The site on this molybdopterin synthase sulfur carrier subunit, from a Gammaproteobacteria bacterium, poses a problem of mixed charge. Lysines and an arginine lie near glutamates, amides and a few hydrophobic side chains, mostly on loops, so a group that complements one residue may repel its neighbor. The structures and binding effects described here are computed, and however plausible, none has been measured.

Target sequence: MSDSINIKIQYFAALREITGCACEALSVQIDSTPETVYQTLKGHYNLPNQKRLKVAINDSFCSWENILNNNDTIVFIPPVTGG

Starting antibody Fv: VH: EVKLHQSGAELVNPGASVKISCKAPGYSTLTSSIEWVKQRPGHGLEWIGEIEPGEGETNYNEKFKDKATFTADTSSNTAYMQLSSLTSDDSAVYYCAKSDEYYWGQGTTVTVSS VL: DIELTQSPSSMYASLGERVTITCKASQDIRSLVNWFQQKPGKSPKTLIYHADILKDGVPSRFSGSGSGQDYSLIISSLEFEDMGIYYCLQLGKTIDTFGGGTKLELK

The two are predicted to dock like this:
Amino acid sequence: MSDSINIKIQYFAALREITGCACEALSVQIDSTPETVYQTLKGHYNLPNQKRLKVAINDSFCSWENILNNNDTIVFIPPVTGG
Amino acid sequence: EVKLHQSGAELVNPGASVKISCKAPGYSTLTSSIEWVKQRPGHGLEWIGEIEPGEGETNYNEKFKDKATFTADTSSNTAYMQLSSLTSDDSAVYYCAKSDEYYWGQGTTVTVSS
Amino acid sequence: DIELTQSPSSMYASLGERVTITCKASQDIRSLVNWFQQKPGKSPKTLIYHADILKDGVPSRFSGSGSGQDYSLIISSLEFEDMGIYYCLQLGKTIDTFGGGTKLELK
């Protein structure tokens, strides 16, 4: 049984500027969630508190506590300002 | 929905300190912000502040900066708020909430006797 | 600091009535506002986050709208279980602020 899964992160709007990239691939532990992934990323980047963001898995908005599956794509969506 | 479990009610003397615990369920990782909220009887909600347990980052409402201290123990999945130098104005119900999903604790009543 | 003015402070409404509660910020808060319901003796319950996103399990008669400094919570057709106190909360960069609350009572 594998202890890890592969996921893809897509950064949107201001998060792309903060990370310096549009996307990245990660290997994470089985039973990881968007929350645990985001908190790990905050260890590497100066990312905002997740309460100000929306999260989507495979183009559908979801809970931060949803269990991730292998090959899932996660999008972190900051609030839109100015239009 | 109430998914966080807070420690029980406290009856304390003026000048004392109290430490309120807020435990997330075992299936939930306590890594995102835990917020703390005060409600005096007959009053509205006041935001005290928050802690992000992973890095230990804290933010305090200036009104509570010298009153409240946040800590967390990620191994026990528990956040804490300590209230110091208690006065009658500190008598209130205190709530914790997990800020991203806004799950709440059941509240902890603190009563400061005179 | 961002001030958040909630109106009205209390109101009476009839079953089936459309109810609107407003929250005005002292500056643009970019739709970073949440709405809560609190019944007597109970913890707050989250209704709406980020101005207009309905939390799972909340009845569809609840909705939120607004932009900039002006936000509203709307109950399209009031039901008996909707009585209680409603709060808005703005999500600041470091400091969050609650509105003063709106007590909703049955006429």
């Amino acid at each position: 049984m594998s202890d890890s899964i592969n996921i893809k992160i897509q950064y949107f709007a201001a998060l792309r500027e903060i990370t310096g990239c549009a996307c990245e691939a990660l290997s994470v532990q089985i039973d990881s969630t968007p929350e645990t992934v985001y908190q790990t990323l905050k260890g590497h980047y100066n990312l905002p508190n997740q309460k100000r963001l929306k999260v989507a898995i495979n183009d559908s908005f979801c809970s931060w506590e949803n269990i991730l599956n292998n090959n899932d794509t996660i999008v972190f969506i900051p609030p839109v300002t100015g239009g | 929905e109430v998914k966080l479990h807070q420690s029980g009610a406290e009856l304390v003397n003026p000048g004392a300190s109290v430490k309120i615990s807020c435990k997330a369920p075992g299936y939930s990782t306590l890594t995102s912000s835990i917020e703390w909220v005060k409600q005096r009887p007959g009053h509205g909600l006041e935001w005290i502040g928050e802690i992000e347990p992973g890095e230990g980052e804290t933010n305090y409402n200036e009104k509570f900066k010298d009153k409240a201290t946040f800590t967390a123990d990620t191994s026990s999945n528990t956040a804490y708020m300590q209230l110091s130098s208690l006065t009658s104005d500190d008598s209130a119900v205190y709530y914790c909430a997990k800020s991203d999903e806004y799950y709440w604790g059941q509240g902890t009543t603190v009563t400061v006797s005179s | 600091d961002i001030e958040l003015t909630q109106s009205p402070s209390s109101m009476y409404a009839s079953l089936g009535e459309r109810v609107t509660i407003t929250c005005k910020a002292s500056q643009d808060i970019r739709s970073l506002v949440n709405w809560f319901q609190q019944k007597p003796g109970k913890s707050p319950k989250t209704l709406i986050y980020h101005a207009d996103i309905l939390k799972d399990g909340v009845p569809s008669r609840f909705s939120g709208s607004g932009s900039g400094q002006d936000y509203s919570l709307i109950i399209s057709s009031l039901e008996f279980e909707d009585m209680g106190i409603y709060y808005c909360l703005q999500l600041g960069k470091t400091i969050d602020t609650f509105g003063g609350g709106t007590k909703l009572e049955l006429k």

Binder residues carry H: or L: for the heavy or light chain, numbered sequentially along each; unprefixed residues belong to the target.

The first variant, H:E35K with H:E101W and L:H50Y, comes out far behind the start in the prediction. Originally H:E101 in CDR-H3 hydrogen-bonds to S63 and the W64 backbone, while L:H50 in CDR-L2 bonds to the K51 backbone and rests against R52, L53 and K54. Larger rings may fit poorly, and the new lysine may repel K51, but the variant cannot be placed reliably enough to tell.

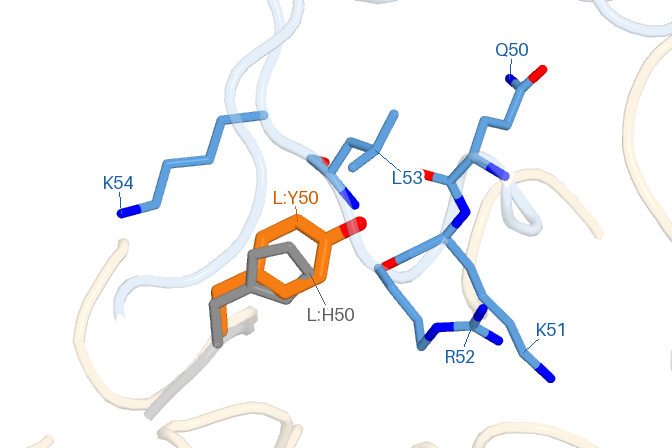
L:H50Y laid onto the earlier pose near K51, R52 and K54, with the old side chain gray, the new one orange and target residues blue. Only one of the repeated predictions is pictured each time, with dashes for its possible hydrogen bonds; the text goes by what most predictions agree on, which may be fewer bonds.

With H:S32H and H:E101I, the modelled interface deteriorates. In CDR-H1, histidine keeps the backbone hydrogen bond to E35 but loses the one made by the serine hydroxyl. Isoleucine cannot replace the glutamate's bonds to S63 and W64, and the binder shifts. Either polar loss could contribute.

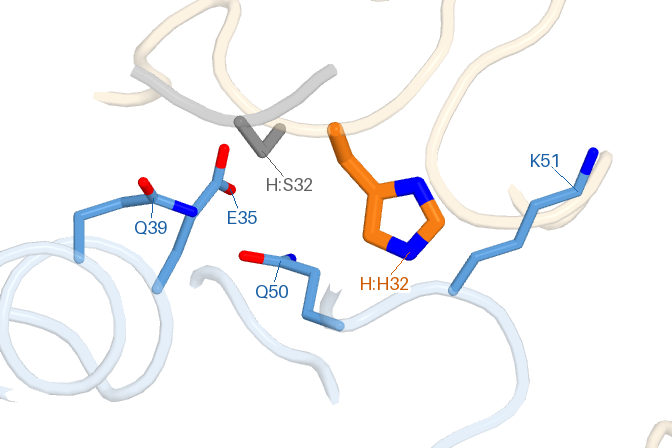
H:S32H beside E35, Q39 and Q50.

Combining H:K98E, L:H50Y and L:K93Q is expected to give a much weaker binder. No dependable pose emerges. H:K98 in CDR-H3 normally forms salt bridges with E35 and E65, so reversing its charge plausibly turns attraction into repulsion, although the recurring tyrosine may share the blame.

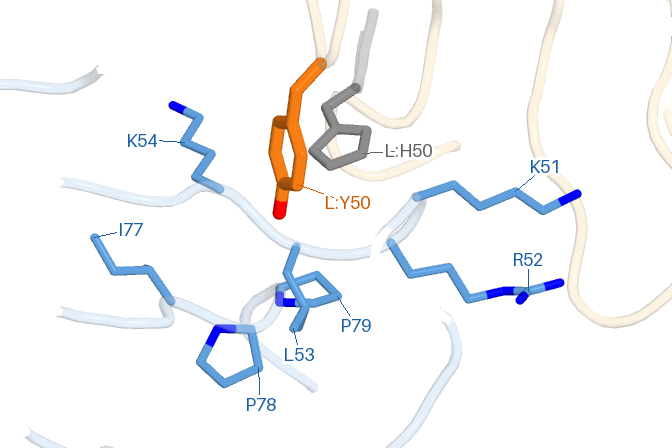
L:H50Y near K51, R52, L53 and K54.

A variant carrying H:S33N, H:E52D and L:R30E comes out ahead in the prediction. In CDR-L1, an arginine uncomfortably close to R52 becomes a glutamate that pairs with it and hydrogen-bonds to T81. Both heavy-chain replacements keep their bonds to N49; the shorter H:D52 gives up the K42 salt bridge, which H:E55 takes over. Relief of repulsion is a likely contributor, though it is not tested alone. All three mutations are carried forward in the best design so far.

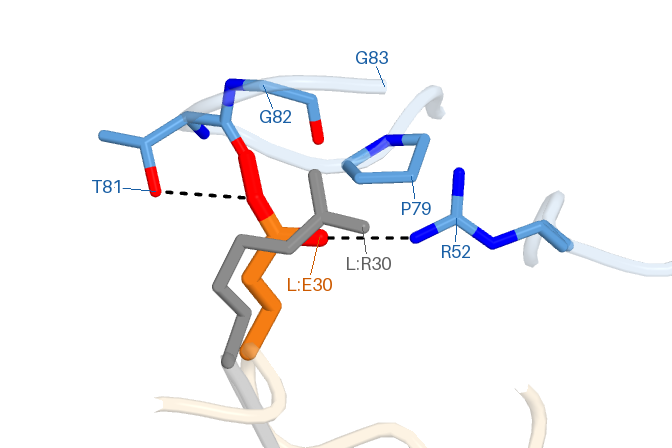
L:R30E near R52 and T81, with the old binder laid onto the new pose.

Against that design, H:D100F, H:E101Y and L:H50Q make the modelled interface deteriorate sharply. Phenylalanine lies against Q50 and K51 but cannot keep the aspartate's hydrogen bond to Q50, and tyrosine loses the glutamate's hold on S63 and W64. Glutamine adds a bond to the L53 backbone, apparently too little to offset the polar losses in CDR-H3.

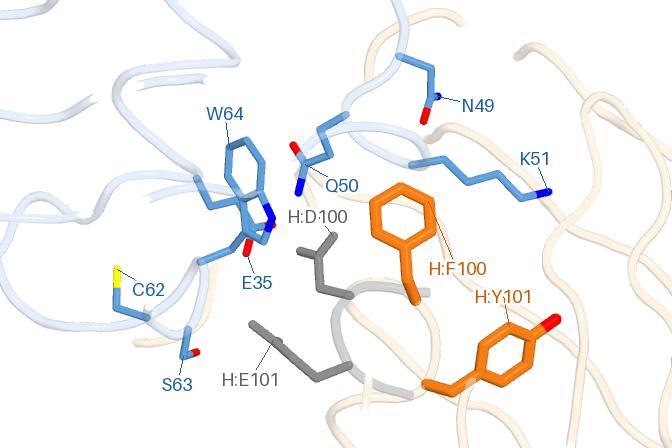
H:D100F and H:E101Y with Q50, K51, S63 and W64.

The pair H:S32E and H:E35L falls far behind in the prediction. The new glutamate reaches Q39, K42 and Q50, but the binder moves, and CDR-H1 loses hydrogen bonds to E35 and E65. Leucine also removes the salt bridge from H:E35 to K51. Attractive new contacts seem a poor trade when they displace existing anchors.

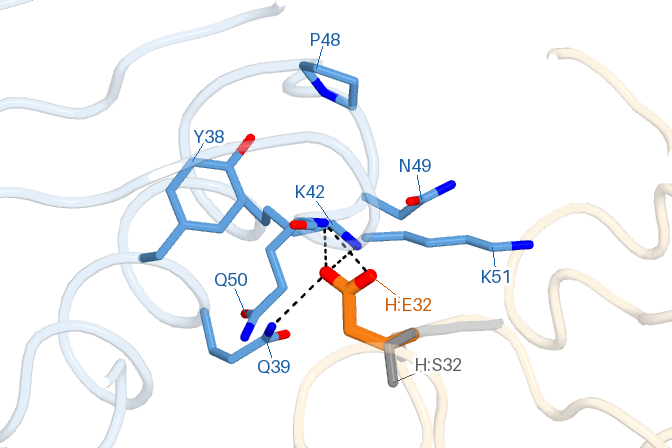
H:S32E near Q39, K42 and Q50, with the old binder laid onto the new pose.

A much weaker binder is expected from H:N33R, H:K98V and L:D96T. The original residues bond to N49, bridge E35 and E65, and pair with K51, respectively. The variant has no trustworthy placement, so the cost of removing charge partners from both the acidic and basic patches remains an inference.

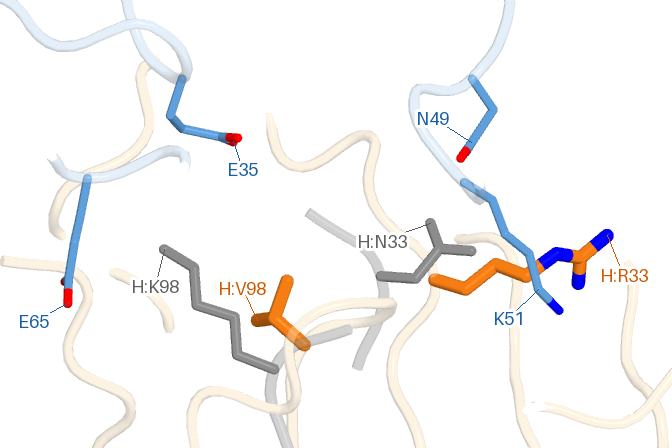
H:N33R and H:K98V with E35, N49, K51 and E65.

The modelled interface deteriorates under H:N33D, H:E35Y and L:E30L. Aspartate still bonds to N49, although H:D52 no longer does. Tyrosine forfeits the K51 salt bridge, and leucine exchanges the R52 salt bridge for packing against P79 and T81. Neutral bulk appears to serve these basic residues less well than carboxylates.

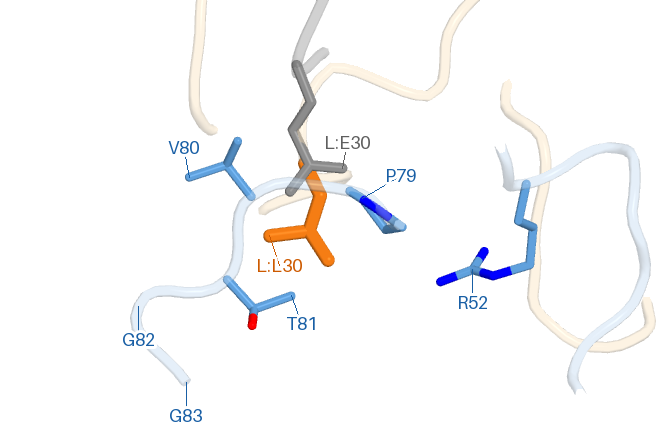
L:E30L beside R52, P79 and T81.

Together, H:N33D, H:G54P and L:L32G come out behind in the prediction. Glycine removes the CDR-L1 side chain that covers R52 and P79, while proline in CDR-H2 only grazes Q39. Again H:D33 holds N49 as H:D52 lets go. Other light-chain residues come against R52, but probably do not make up for the leucine.

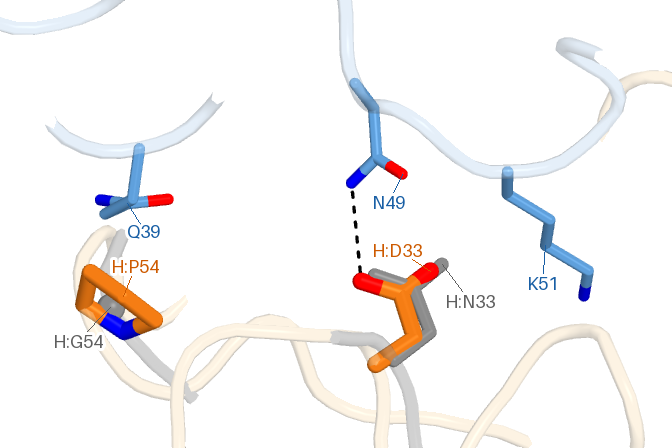
H:N33D and H:G54P with Q39, N49 and K51.

Introducing H:N33E, H:E50D and L:K93T is expected to weaken binding greatly. H:E33 touches N49 without hydrogen-bonding, and the CDR-H2 links from H:D52 to N49 and H:E55 to K42 disappear. H:D50 retains the K51 salt bridge, and light position 93 stays marginal. Another acid beside an already acidic loop may unsettle this polar network.

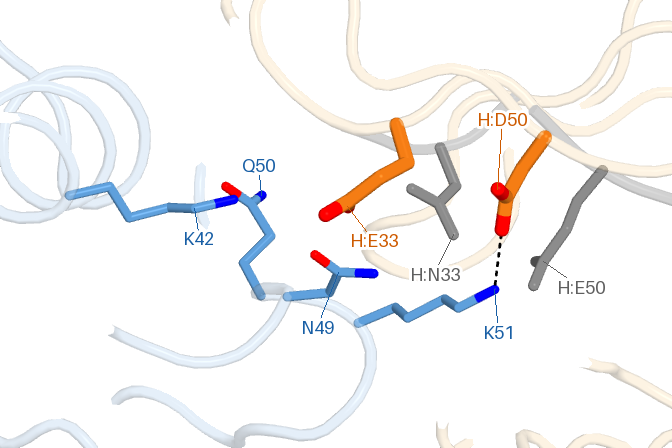
H:N33E and H:E50D with K42, N49 and K51.

With H:D100P and L:L91S, the modelled interface improves. Proline sacrifices a hydrogen bond to Q50 but removes a negative charge near E35, and it sits against K51 and W64. In CDR-L3, leucine's contact with K51 gives way to a hydrogen bond from the serine's backbone to R52. Less repulsion and a better backbone approach could both help. The pair is retained, making this the best design so far.

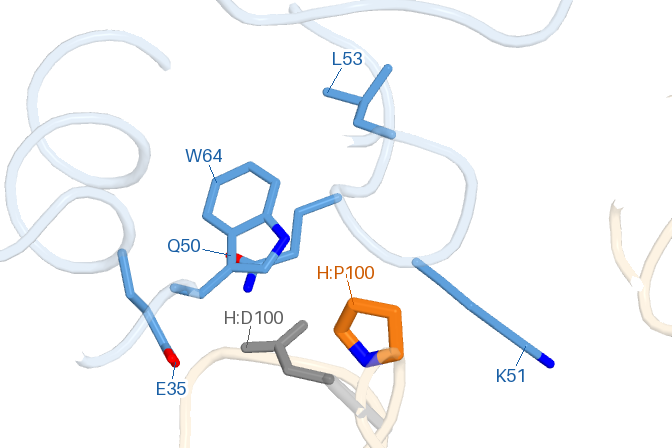
H:D100P among E35, Q50, K51 and W64.

Adding H:G54P, L:S91I and L:K93Q leaves the prediction essentially level, and they are not kept. Proline meets Q39, and isoleucine touches K51 while preserving the backbone bond to R52. Glutamine merely rests against R52 where L:K93 made a backbone bond, and H:D52 releases N49. Added packing may roughly balance lost hydrogen bonding.

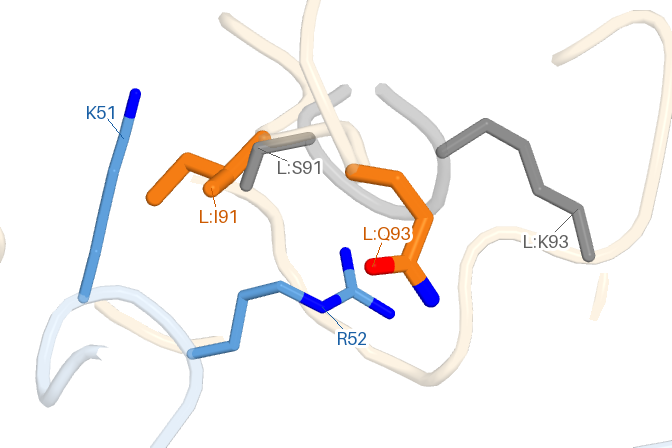
L:S91I and L:K93Q beside K51 and R52.

The variant with L:I53L and L:S91R is expected to be a weaker binder. In CDR-L2, leucine keeps contact with F61 but loses K54. Arginine adds a bond to the K51 backbone, yet brings positive charge toward K51 and R52, and L:L32 parts from P79. Repulsion or looser packing could explain the decline.

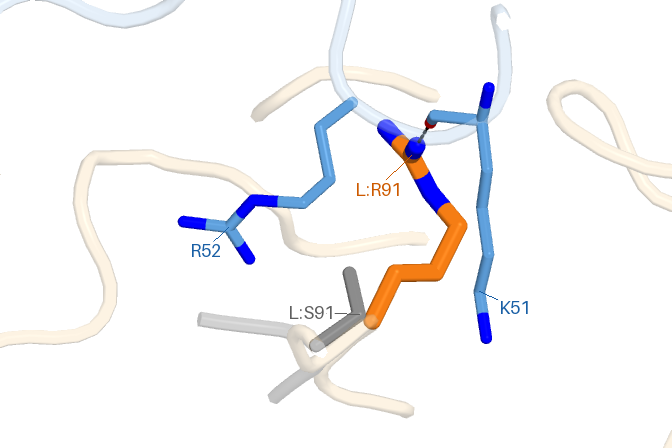
L:S91R beside K51 and R52.

H:E35G, H:P100F and L:K93N put the design far behind in the prediction. Phenylalanine extends the proline's contacts to E35 and Q50, but glycine abandons the K51 salt bridge and asparagine loses the backbone bond to R52. H:D52 also disengages from K42 and N49. The wider aromatic contact seems unable to repay these polar losses.

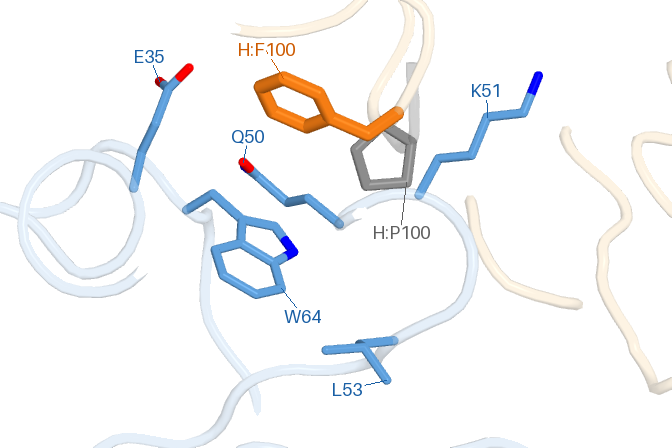
H:P100F among E35, Q50, K51 and W64.

When H:S28R, H:P100D and L:K93M are introduced, the modelled interface deteriorates. Arginine turns a hydrogen bond to E65 into a salt bridge, and methionine preserves the backbone bond to R52. Aspartate regains Q50 but again sits near the like charge of E35. This supports, without isolating, a benefit from removing that acid.

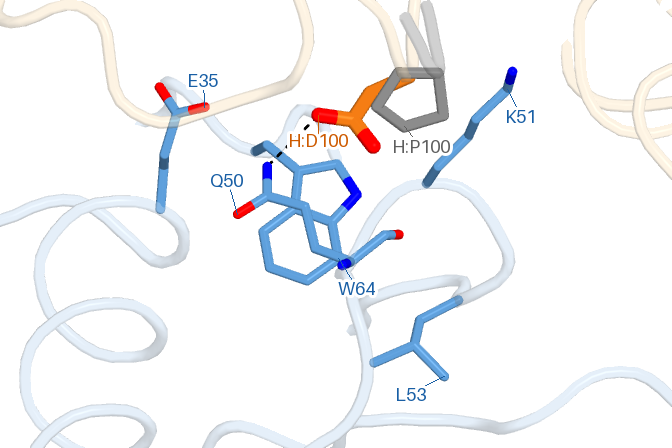
H:P100D among E35, Q50, K51 and W64.

Weaker binding is predicted for H:Y27K, H:S32R and H:P100W. Lysine finds no lasting partner, and arginine lies against E35 without the serine's backbone bond. Despite its size, tryptophan only brushes K51 and loses W64, as the neighboring H:E101 loses its bond to the W64 backbone. These heavy-chain loops may seat better with compact residues at positions 32 and 100.

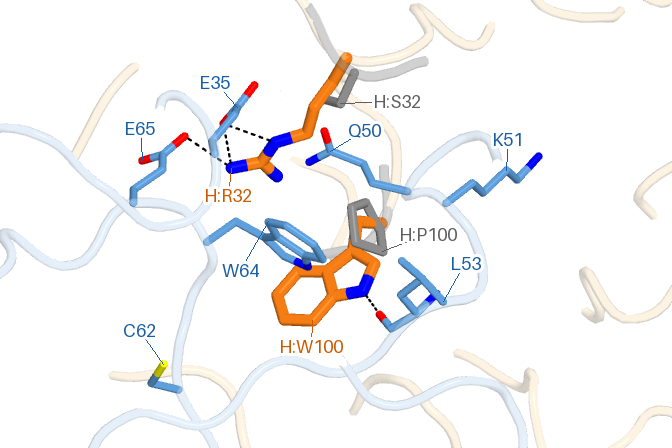
H:S32R and H:P100W with E35, Q50, K51 and W64.

The combination H:N33D, L:L32G and L:S91I comes out behind in the prediction. Aspartate keeps N49 and touches K51, but glycine again uncovers R52 and P79. Isoleucine now lacks the backbone bond to R52 that it preserved earlier, suggesting that this bond depends on its surroundings, perhaps on L:L32.

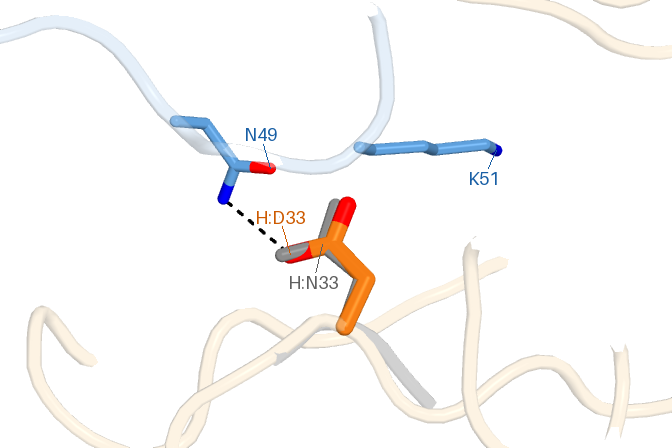
H:N33D beside N49 and K51.

The best design overall carries H:S33N, H:E52D, H:D100P, L:R30E and L:L91S. It comes out far ahead of the start in the prediction, with moderate confidence in its modelled interface.

Final sequence: VH: EVKLHQSGAELVNPGASVKISCKAPGYSTLTSNIEWVKQRPGHGLEWIGEIDPGEGETNYNEKFKDKATFTADTSSNTAYMQLSSLTSDDSAVYYCAKSPEYYWGQGTTVTVSS VL: DIELTQSPSSMYASLGERVTITCKASQDIESLVNWFQQKPGKSPKTLIYHADILKDGVPSRFSGSGSGQDYSLIISSLEFEDMGIYYCLQSGKTIDTFGGGTKLELK

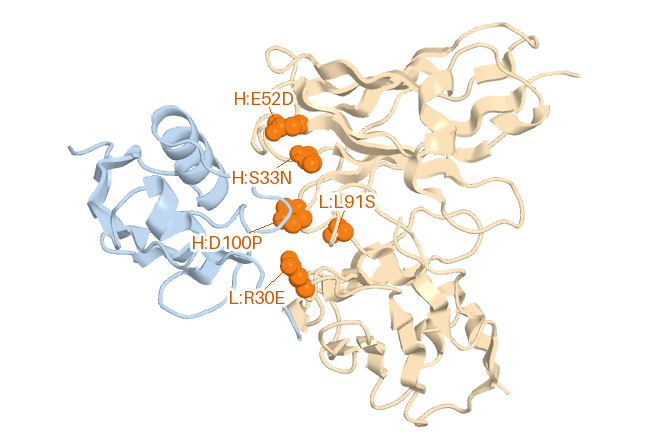
The whole final complex, with the target pale blue, the binder pale orange and side chains that differ from the start as orange spheres.

The predictions favor a binder that matches charge patch by patch. Acids face the lysines: H:E35, H:E50 and L:D96 at K51, H:D52 and H:E55 at K42, and L:D52 at K54. The positive H:K98 answers E35 and E65. Glutamate also appears preferable to arginine at light position 30, although in the final model it touches T81 without the R52 salt bridge.

Around these charges, the models favor compact polar residues, with H:T31 and H:S32 at E35 and H:N33 at N49, along with the hydrogen bonds from H:E101 to S63 and W64. Packing comes from the small, neutral H:P100 at K51 and W64, L:L32 at R52 and P79, and L:H50 and L:I53 around K54. They disfavor removing the acids around K51, placing like charges near E35 or R52, putting large aromatics at heavy positions 100 and 101, and trimming L:L32 to glycine. Because every variant combines mutations, each of these preferences is an inference about an individual position.